# Reading a nanobody interface with a LytTR family regulator

The target was a LytTR family transcriptional regulator from Spirosoma rhododendri, possibly just one domain of it, and the starting design was a 116-residue nanobody.

Target sequence: MNSPSVSDKTSPPSSSNPVENRVKLAGTPAFDPASVIYLEGSGNYTIIHFTDGRRELVAMTLVVVAKQLPALLRVHKSYAIAVTGIGHLRWVGKVNSKRALVITMRNQAQIAVSRRRGAQMAPVLSQRTGIIIGQPLAKM

Starting nanobody sequence: EVKLVESGGGLVQPGGSLRLSCAASGSISIFKLVGWYRQTPGKQRDLVADIMDSGSTNYGDSVKGRFTISRDNTKNTVYLQMNSLKPEDTAVYYCYGFIKRRGRYWGQGTQVTVSS

The predicted pose of the binder on its target:
């Protein structure tokens, strides 16, 4: 281990240097992947939501960003989440429509699991979080 | 060419106030998000505040309750009102904006110094 940190330069980082297990995406500072609570895709850009309340926008699709953050779970075509950030799970439904599994993240964000994935995903999420949730009323 | 220009930085005493402005060379409405980061030497840029085209605002924990971000569409400008300033707020403040399909744009920065 090199102990002499002679680089005491204080210039602003115009380019990020990876440190330890950090991720660098174009146009963002490098960040710790464990600091991400969820991703939100919007076609031609992605919003990265962090546990400390920051958000960063990148001109990349959700698929591309999520490949750099493989610990996140894809729950919807527009969302990937950190399971460790889940606060609540519940089924939500409108009159005369299929129920959706809704995830409330610890930062209070509410994220719907896609209807196709809801029945498959609910037992997985229940086991991983310890939150007990019943089956949807509609057949799965 | 899209440019963001900051103004309003300067020297202020602790407890004082400043208002930063970020003006776009084109319409501010092309930005999905406009906001402010700040940086002290040797550290990463930290979020100060941002505002989306929807009006949704977001603040860093250390400035919440003291700083207010707003936009004025008639003046094509985003403002950062900074109240109850502390020496810890001393930094270079960068305006930034995000345009769909094009990415992020940064201003050149403006120095804010809170003398202790």
């Amino acid at each position: 281990m090199n102990s002499p940190s002679v680089s005491d330069k204080t210039s602003p980082p115009s380019s990020s240097n990876p440190v330890e297990n950090r991720v660098k995406l174009a146009g963002t500072p490098a960040f710790d992947p464990a600091s991400v609570i969820y991703l939100e895709g919007s076609g031609n850009y992605t919003i990265i939501h962090f546990t400390d309340g920051r958000r960063e926008l990148v001109a990349m699709t959700l698929v591309v960003v999520a490949k750099q953050l493989p610990a996140l779970l894809r729950v919807h075509k527009s969302y990937a989440i950190a399971v460790t950030g889940i606060g609540h799970l519940r089924w939500v439904g409108k009159v005369n429509s299929k129920r959706a599994l809704v995830i409330t993240m610890r930062n209070q964000a509410q994220i719907a699991v896609s209807r196709r994935r809801g029945a498959q995903m609910a037992p997985v999420l229940s086991q991983r979080t310890g939150i007990i949730i019943g089956q949807p009323l509609a057949k799965m | 060419e899209v440019k963001l220009v900051e103004s309003g930085g300067g020297l202020v005493q602790p407890g004082g106030s400043l208002r930063l402005s970020c003006a776009a060379s084109g319409s501010i409405s092309i930005f999905k998000l406009v906001g402010w980061y700040r940086q002290t030497p040797g550290k990463q840029r930290d979020l100060v505040a941002d505002i989306m085209d929807s009006g949704s605002t977001n603040y860093g924990d250390s400035v919440k309750g003291r700083f207010t971000i707003s936009r004025d569409n008639t003046k094509n400008t985003v403002y950062l009102q900074m109240n109850s300033l502390k020496p810890e707020d001393t930094a270079v403040y960068y305006c930034y904006g995000f345009i769909k399909r094009r990415g992020r744009y940064w201003g050149q920065g403006t120095q804010v110094t809170v003398s202790s």

Residues are numbered sequentially along each chain, without an antibody numbering scheme. All structures and binding effects here were computed, and only experiments could confirm them.

The nanobody sat mainly against the target's strands, around Tyr45 and the stretch from Arg54 to Val58. From CDR2, binder Asp50 formed a salt bridge with target Arg55, while Met52 lay against that arginine and Ser56 hydrogen-bonded to it. Binder Lys32 and Leu33 in CDR1, with Phe98 and Lys100 in CDR3, covered target Tyr45 and Leu57 between them. Binder Arg104 and framework Tyr37 engaged target Glu56, and framework Leu47 rested on target Arg54.

Each candidate was made from the best design so far, called the working design, and compared with it.

## 1. D50G

Against the target, the D50G variant was predicted to perform worse than the working design. Binder Asp50 in CDR2 had lain against target Arg55 and paired with its positive charge. Glycine has no side chain to do either job, and the variant could not be placed reliably on the target. The lost charge pairing was a likely cause, although added backbone flexibility may have contributed.

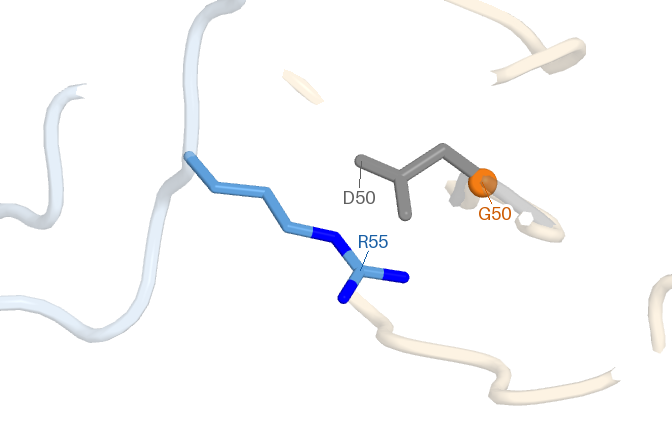
D50G laid onto the earlier design's pose beside target Arg55, with the old side chain gray, the new one orange and target residues blue. Dashes in these pictures mark polar contacts in a single prediction; a bond that most other predictions lack is treated as absent in the text.

## 2. D50T and T57S

Carrying D50T and T57S, the binder was expected to bind worse than the working design, and its pose was uncertain. Threonine can hydrogen-bond, but it is neutral and cannot replace Asp50's salt bridge with target Arg55. Binder Thr57, also in CDR2, had only grazed that arginine. Given D50G, the missing charge was the likelier explanation, though the mutations were not separated.

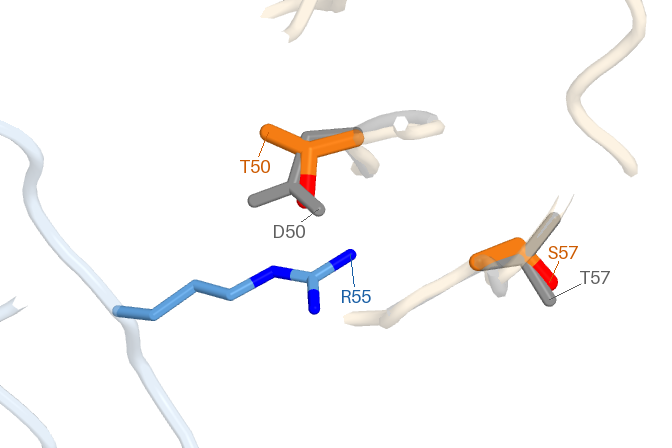
D50T and T57S laid onto the earlier design's pose, with target Arg55.

## 3. K32F and R104L

Binding was modelled for K32F with R104L, which together neither helped nor hurt appreciably. Binder Lys32 had hydrogen-bonded to target Tyr45 and leaned on it and Leu57, while Arg104 had bonded to Glu56 and the Gly27 backbone. The variant adopted a different pose, with Phe32 against target Ile47 and Leu104 against Tyr45 and Leu57. New hydrophobic contacts may have offset the lost polar ones. The starting design stayed in place.

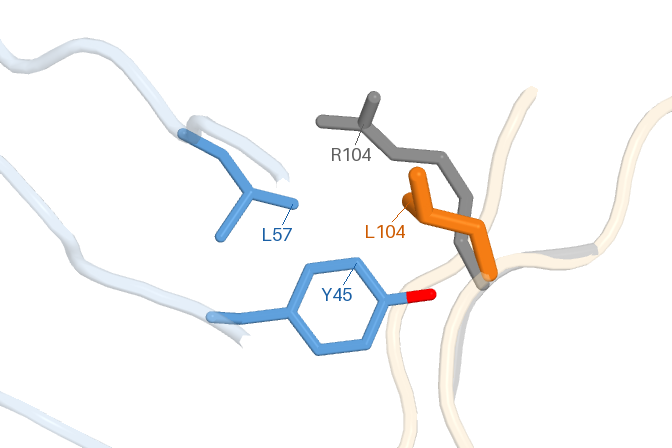
R104L with target Tyr45 and Leu57, the old binder laid onto the new pose.

## 4. N58S

In the N58S variant, the predicted bond with the target was stronger than in the working design. Binder Asn58 in CDR2 had hydrogen-bonded to the backbone of target Gly53. Serine kept that bond and, as the pose shifted, also settled against target Arg55. The shorter side chain may have allowed a closer approach to the strand. N58S was carried forward.

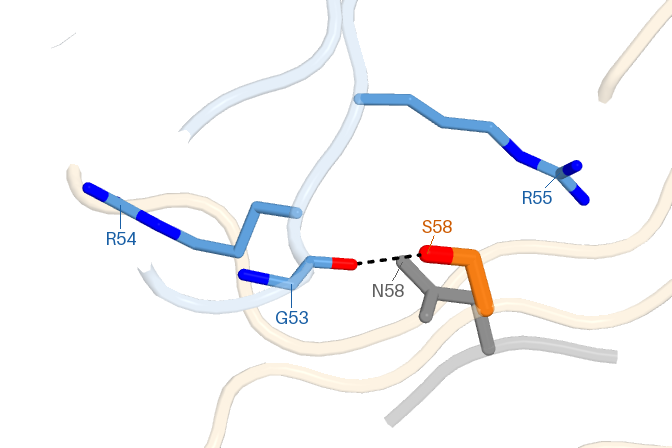
N58S with target Gly53, Arg54 and Arg55.

## 5. V34I and R102K

The variant with V34I and R102K was predicted to perform on par with the working design. Neither binder position, 34 in CDR1 or 102 in CDR3, touched the target consistently before or after. Both substitutions were conservative, one staying hydrophobic and the other positive, so little change was unsurprising. The pair was not kept.

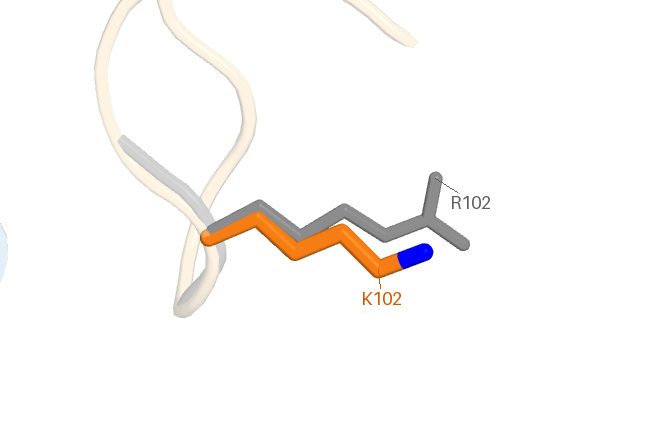
R102K, the old binder laid onto the new pose, with no target residue near enough to draw.

## 6. M52Y and K100F

Carrying M52Y and K100F, the binder was predicted to bind far worse than the working design, and no dependable pose emerged. Binder Met52 had rested on target Arg55, and Lys100 on target Tyr45. Both flexible chains became rigid, bulky rings, which may have fitted poorly against the strands. Either mutation, or both, could have been responsible.

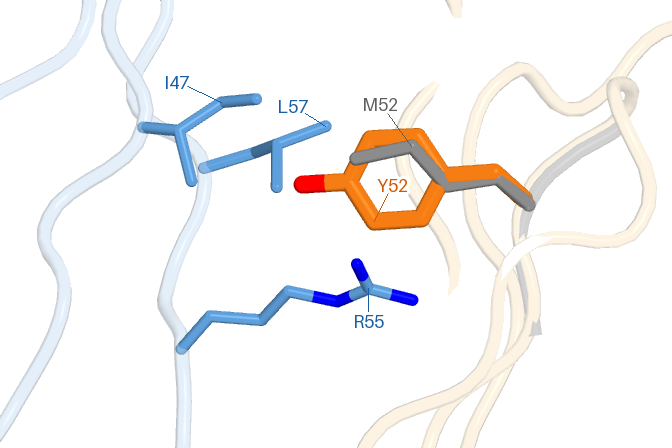
M52Y laid onto the earlier design's pose, with target Ile47, Arg55 and Leu57.

## 7. S58T and R104Q

Binding was computed for S58T with R104Q, a combination that hurt it severely. Binder Arg104 had paired with target Glu56 and hydrogen-bonded to the backbones of Gly27 and Leu57. Glutamine is shorter and lacks the charge. Threonine at 58 kept a hydroxyl but added a methyl group where serine had met target Gly53 and Arg55. The pose became uncertain, and the loss could not be assigned to either mutation.

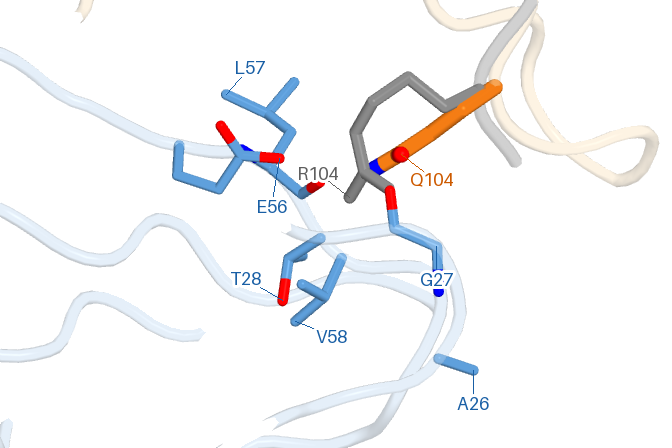
R104Q laid onto the earlier design's pose, with target residues including Gly27, Glu56 and Leu57.

## 8. F31I and R102K

With F31I and R102K, the modelled bond with the target was far stronger than in the working design. Neither binder position made a lasting target contact before or after, but the pose shifted. Binder Tyr37 gave up its hydrogen bond to target Glu56 and lay against Arg54, and binder Leu47 reached Gly53. Binder Phe98 left target Val58, and Asp50 no longer nestled against Arg55.

These contacts did not explain so large a gain. An indirect effect on the shape of CDR1 or CDR3 was possible. R102K had made little difference alongside V34I, but F31I was never tried alone, so the credit belonged to the pair. Both were carried forward.

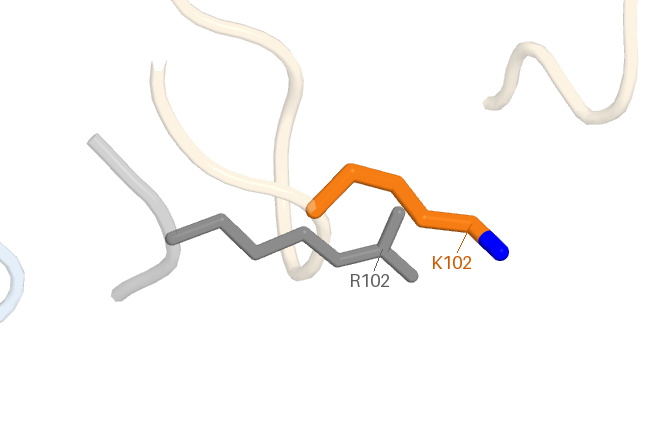
R102K, the old binder laid onto the new pose, with no target residue within drawing range.

## 9. F98V

Against the target, the F98V variant was expected to perform far worse than the working design. Binder Phe98 in CDR3 had spread its ring across target Tyr45 and Leu57, whereas valine only brushed Leu57. Binder Leu47 and Ser58 also lost their contacts with target Gly53. Valine is hydrophobic too, so this single mutation suggested that the patch needed the reach and broad face of the ring.

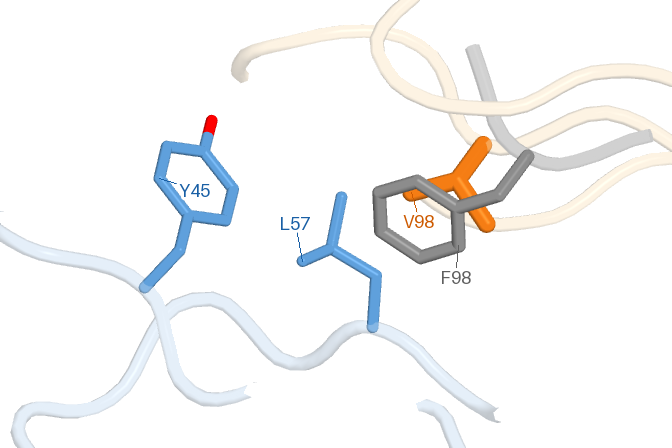
F98V with target Tyr45 and Leu57.

## 10. S58K and R104P

Carrying S58K and R104P, the binder was computed to bind much more weakly than the working design, without a convincing pose. Lysine put a long, positive side chain where binder Ser58 had touched target Arg55, inviting repulsion. Proline at 104 could supply neither the salt bridge to target Glu56 nor the hydrogen bond to Gly27, and it constrains the backbone. Either could have caused the decline.

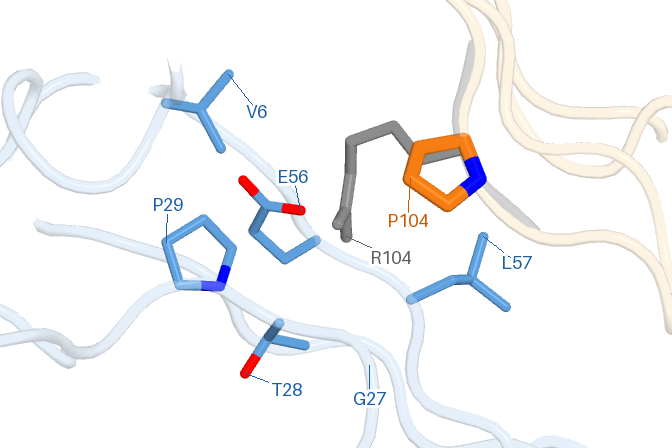
R104P laid onto the earlier design's pose, with target residues including Gly27, Glu56 and Leu57.

## 11. R104F

Binding was modelled for R104F, which weakened it greatly and left the pose unresolved. Here binder Arg104 changed alone. Phenylalanine offered bulk, but no charge for target Glu56 and no side-chain donor for the Gly27 backbone. This pose therefore seemed to depend on arginine's polar tip. Leucine had been tolerated here earlier, but only together with K32F and in a different pose.

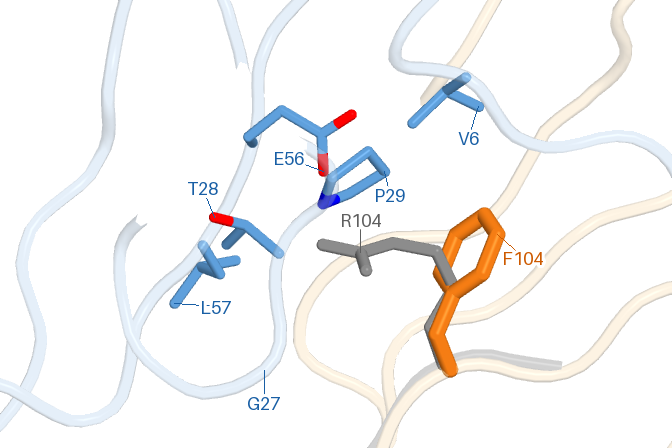
R104F laid onto the earlier design's pose, with target residues including Gly27, Thr28 and Glu56.

## 12. L33Y and M52L

In the variant with L33Y and M52L, the bond with the target was predicted to be stronger than in the working design. Binder Leu33 had touched target Leu57. Tyrosine instead lay along Arg55 and hydrogen-bonded to its backbone, making use of both ring and hydroxyl. Binder Leu52 preserved the contacts that methionine by then made with target Ile47, Arg55 and Leu57.

Elsewhere, binder Tyr96 gained contact with target Glu56, while Leu47 and Ser58 let go of Gly53. The new backbone bond was a plausible source of the gain, though leucine may have contributed. Both mutations were carried forward.

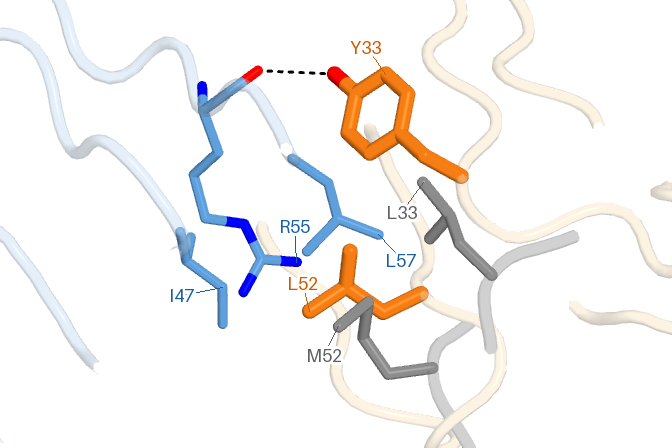
M52L and L33Y with target Ile47, Arg55 and Leu57.

## 13. Y33R

The Y33R variant was predicted to perform far worse than the working design. The binder took a different pose, in which Arg33 hydrogen-bonded to the backbones of target Gly87 and Thr129 and touched Ile131. In tyrosine's old place, arginine would have brought a positive charge beside target Arg55, which may have disfavored that arrangement. The new contacts evidently did not compensate.

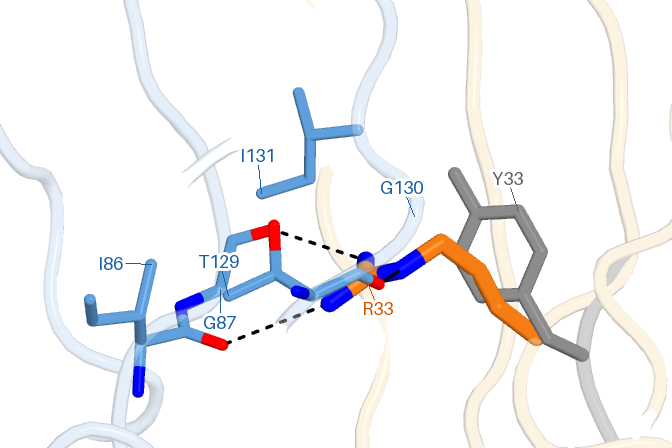
Y33R with target residues including Gly87, Thr129 and Ile131, the old binder laid onto the new pose.

## 14. F98L and K100Y

Carrying F98L and K100Y, the binder was expected to bind far worse than the working design, and its placement was unreliable. Leucine removed binder Phe98's ring from target Tyr45 and Leu57. Tyrosine added a ring at 100, where lysine had only skimmed Tyr45. The result agreed with F98V, although K100Y could also have done harm.

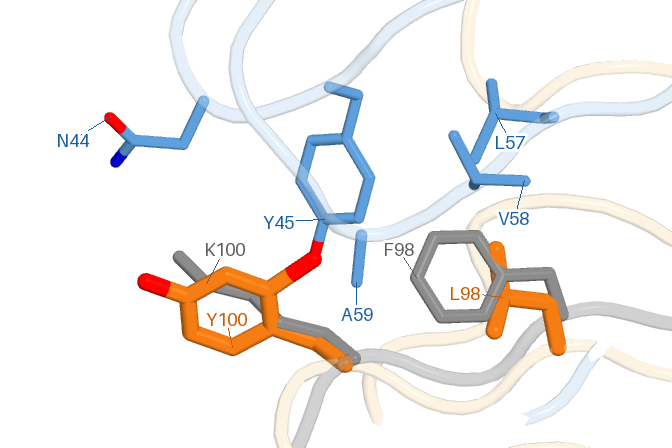
F98L and K100Y with target residues including Asn44, Tyr45 and Leu57.

## 15. F98G and R104K

Binding was computed for F98G with R104K, which together reduced it sharply and gave no trustworthy pose. Glycine removed the side chain covering target Tyr45 and Leu57. Lysine kept a positive charge for target Glu56 but lacked arginine's broad hydrogen-bonding group, which had engaged the Gly27 and Leu57 backbones. Since losing Phe98 could have sufficed, whether lysine can serve at 104 remained open.

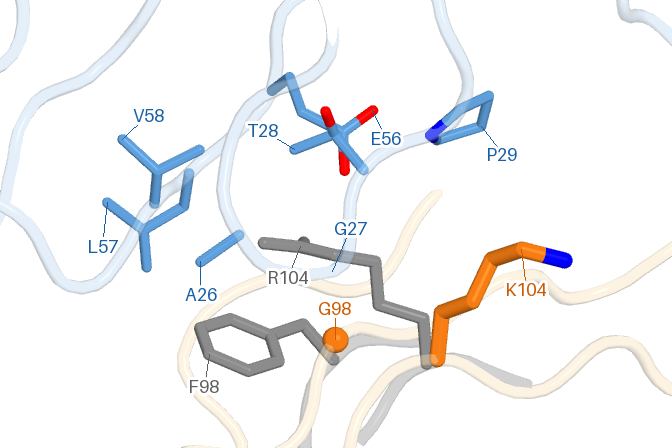
R104K and F98G laid onto the earlier design's pose, with target residues including Gly27, Glu56 and Leu57.

## 16. Y33L and R104L

With Y33L and R104L, the predicted bond with the target was far weaker than in the working design, and the pose was in doubt. Leucine side chains could replace neither binder Tyr33's hydrogen bond to the target Arg55 backbone nor Arg104's polar bonds to Glu56, Gly27 and Leu57. Earlier working designs had managed with Leu33, which cast more suspicion on R104L, here unaccompanied by K32F.

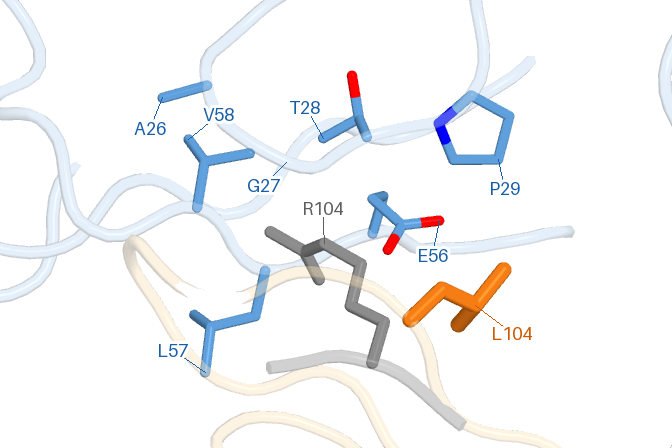
R104L laid onto the earlier design's pose, with target residues including Gly27, Thr28, Glu56 and Leu57.

## 17. T57Y

Against the target, the T57Y variant was predicted to perform about as well as the working design. The pose shifted, but tyrosine at binder position 57 only grazed target Arg55, as threonine had. This position at the interface's edge apparently had room for a ring but little use for it. The mutation was not kept.

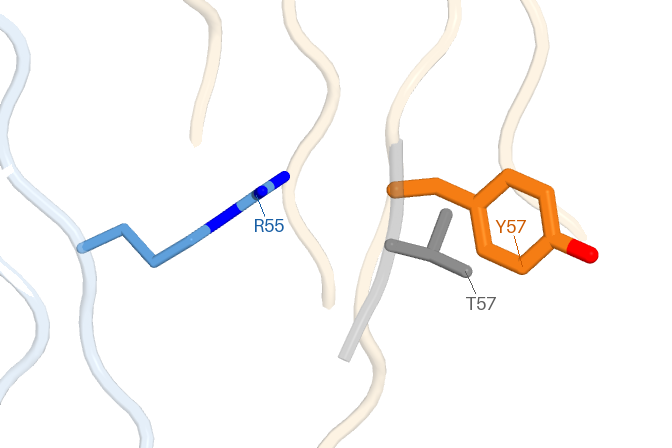
T57Y with target Arg55.

## 18. V34M and R104I

Carrying V34M and R104I, the binder was predicted to bind far worse than the working design, with no reliable pose. Binder Val34 had made no persistent target contact, while isoleucine at 104 removed the charge and donors facing target Glu56, Gly27 and Leu57. That loss resembled R104F, although an internal disturbance from the longer methionine could not be excluded.

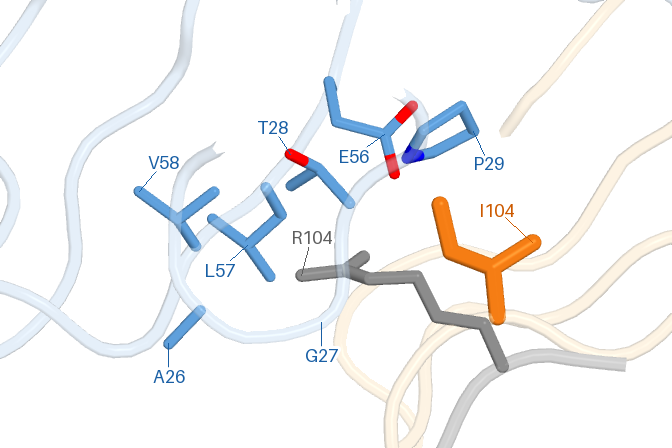
R104I laid onto the earlier design's pose, with target residues including Gly27, Glu56 and Leu57.

## The final design

The best design overall was candidate 12, carrying F31I, L33Y, M52L, N58S and R102K. It was predicted to bind far better than the starting nanobody, and its interface was modelled with confidence.

Final nanobody sequence: EVKLVESGGGLVQPGGSLRLSCAASGSISIIKYVGWYRQTPGKQRDLVADILDSGSTSYGDSVKGRFTISRDNTKNTVYLQMNSLKPEDTAVYYCYGFIKRKGRYWGQGTQVTVSS

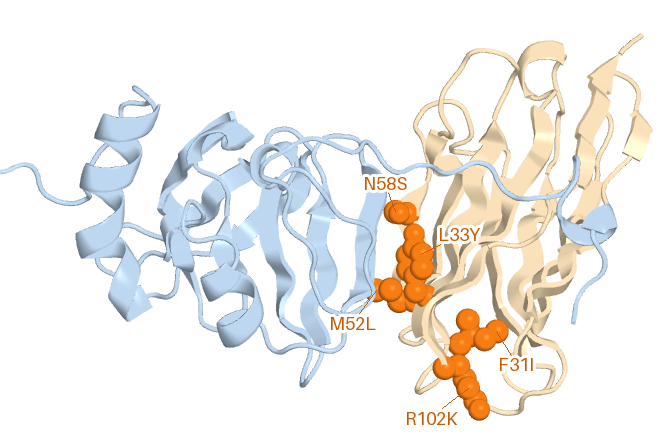
The whole final complex, with the target pale blue, the binder pale orange and side chains that differ from the start as orange spheres.

## What this target wants from a binder

The predictions favored a binder that matched the alternating chemistry of target Arg55, Glu56 and Leu57. Around Arg55, that meant a negative charge at binder position 50, a hydrogen-bonding serine at 56, and tyrosine at 33 to reach the target's backbone. For Glu56, they favored arginine at 104, which also bonded to the Gly27 and Leu57 backbones, with binder Tyr96 adding a hydrogen bond to the glutamate.

Target Tyr45 and Leu57 were best served by phenylalanine at binder position 98, with Lys32 alongside. Leucine at 52 suited the patch formed by target Ile47, Arg55 and Leu57, while framework Tyr37 and Leu47 covered Arg54. A small serine was favored at 58, as was the pairing of Ile31 and Lys102, though none of these residues held a steady contact in the final model.

The predictions argued against removing Asp50's charge, shrinking Phe98, placing arginine at 33, or making position 104 hydrophobic while relying on this pose. Rings at 52 and 100 were suspect but were tried only in combinations, and a ring at 57 brought no predicted gain.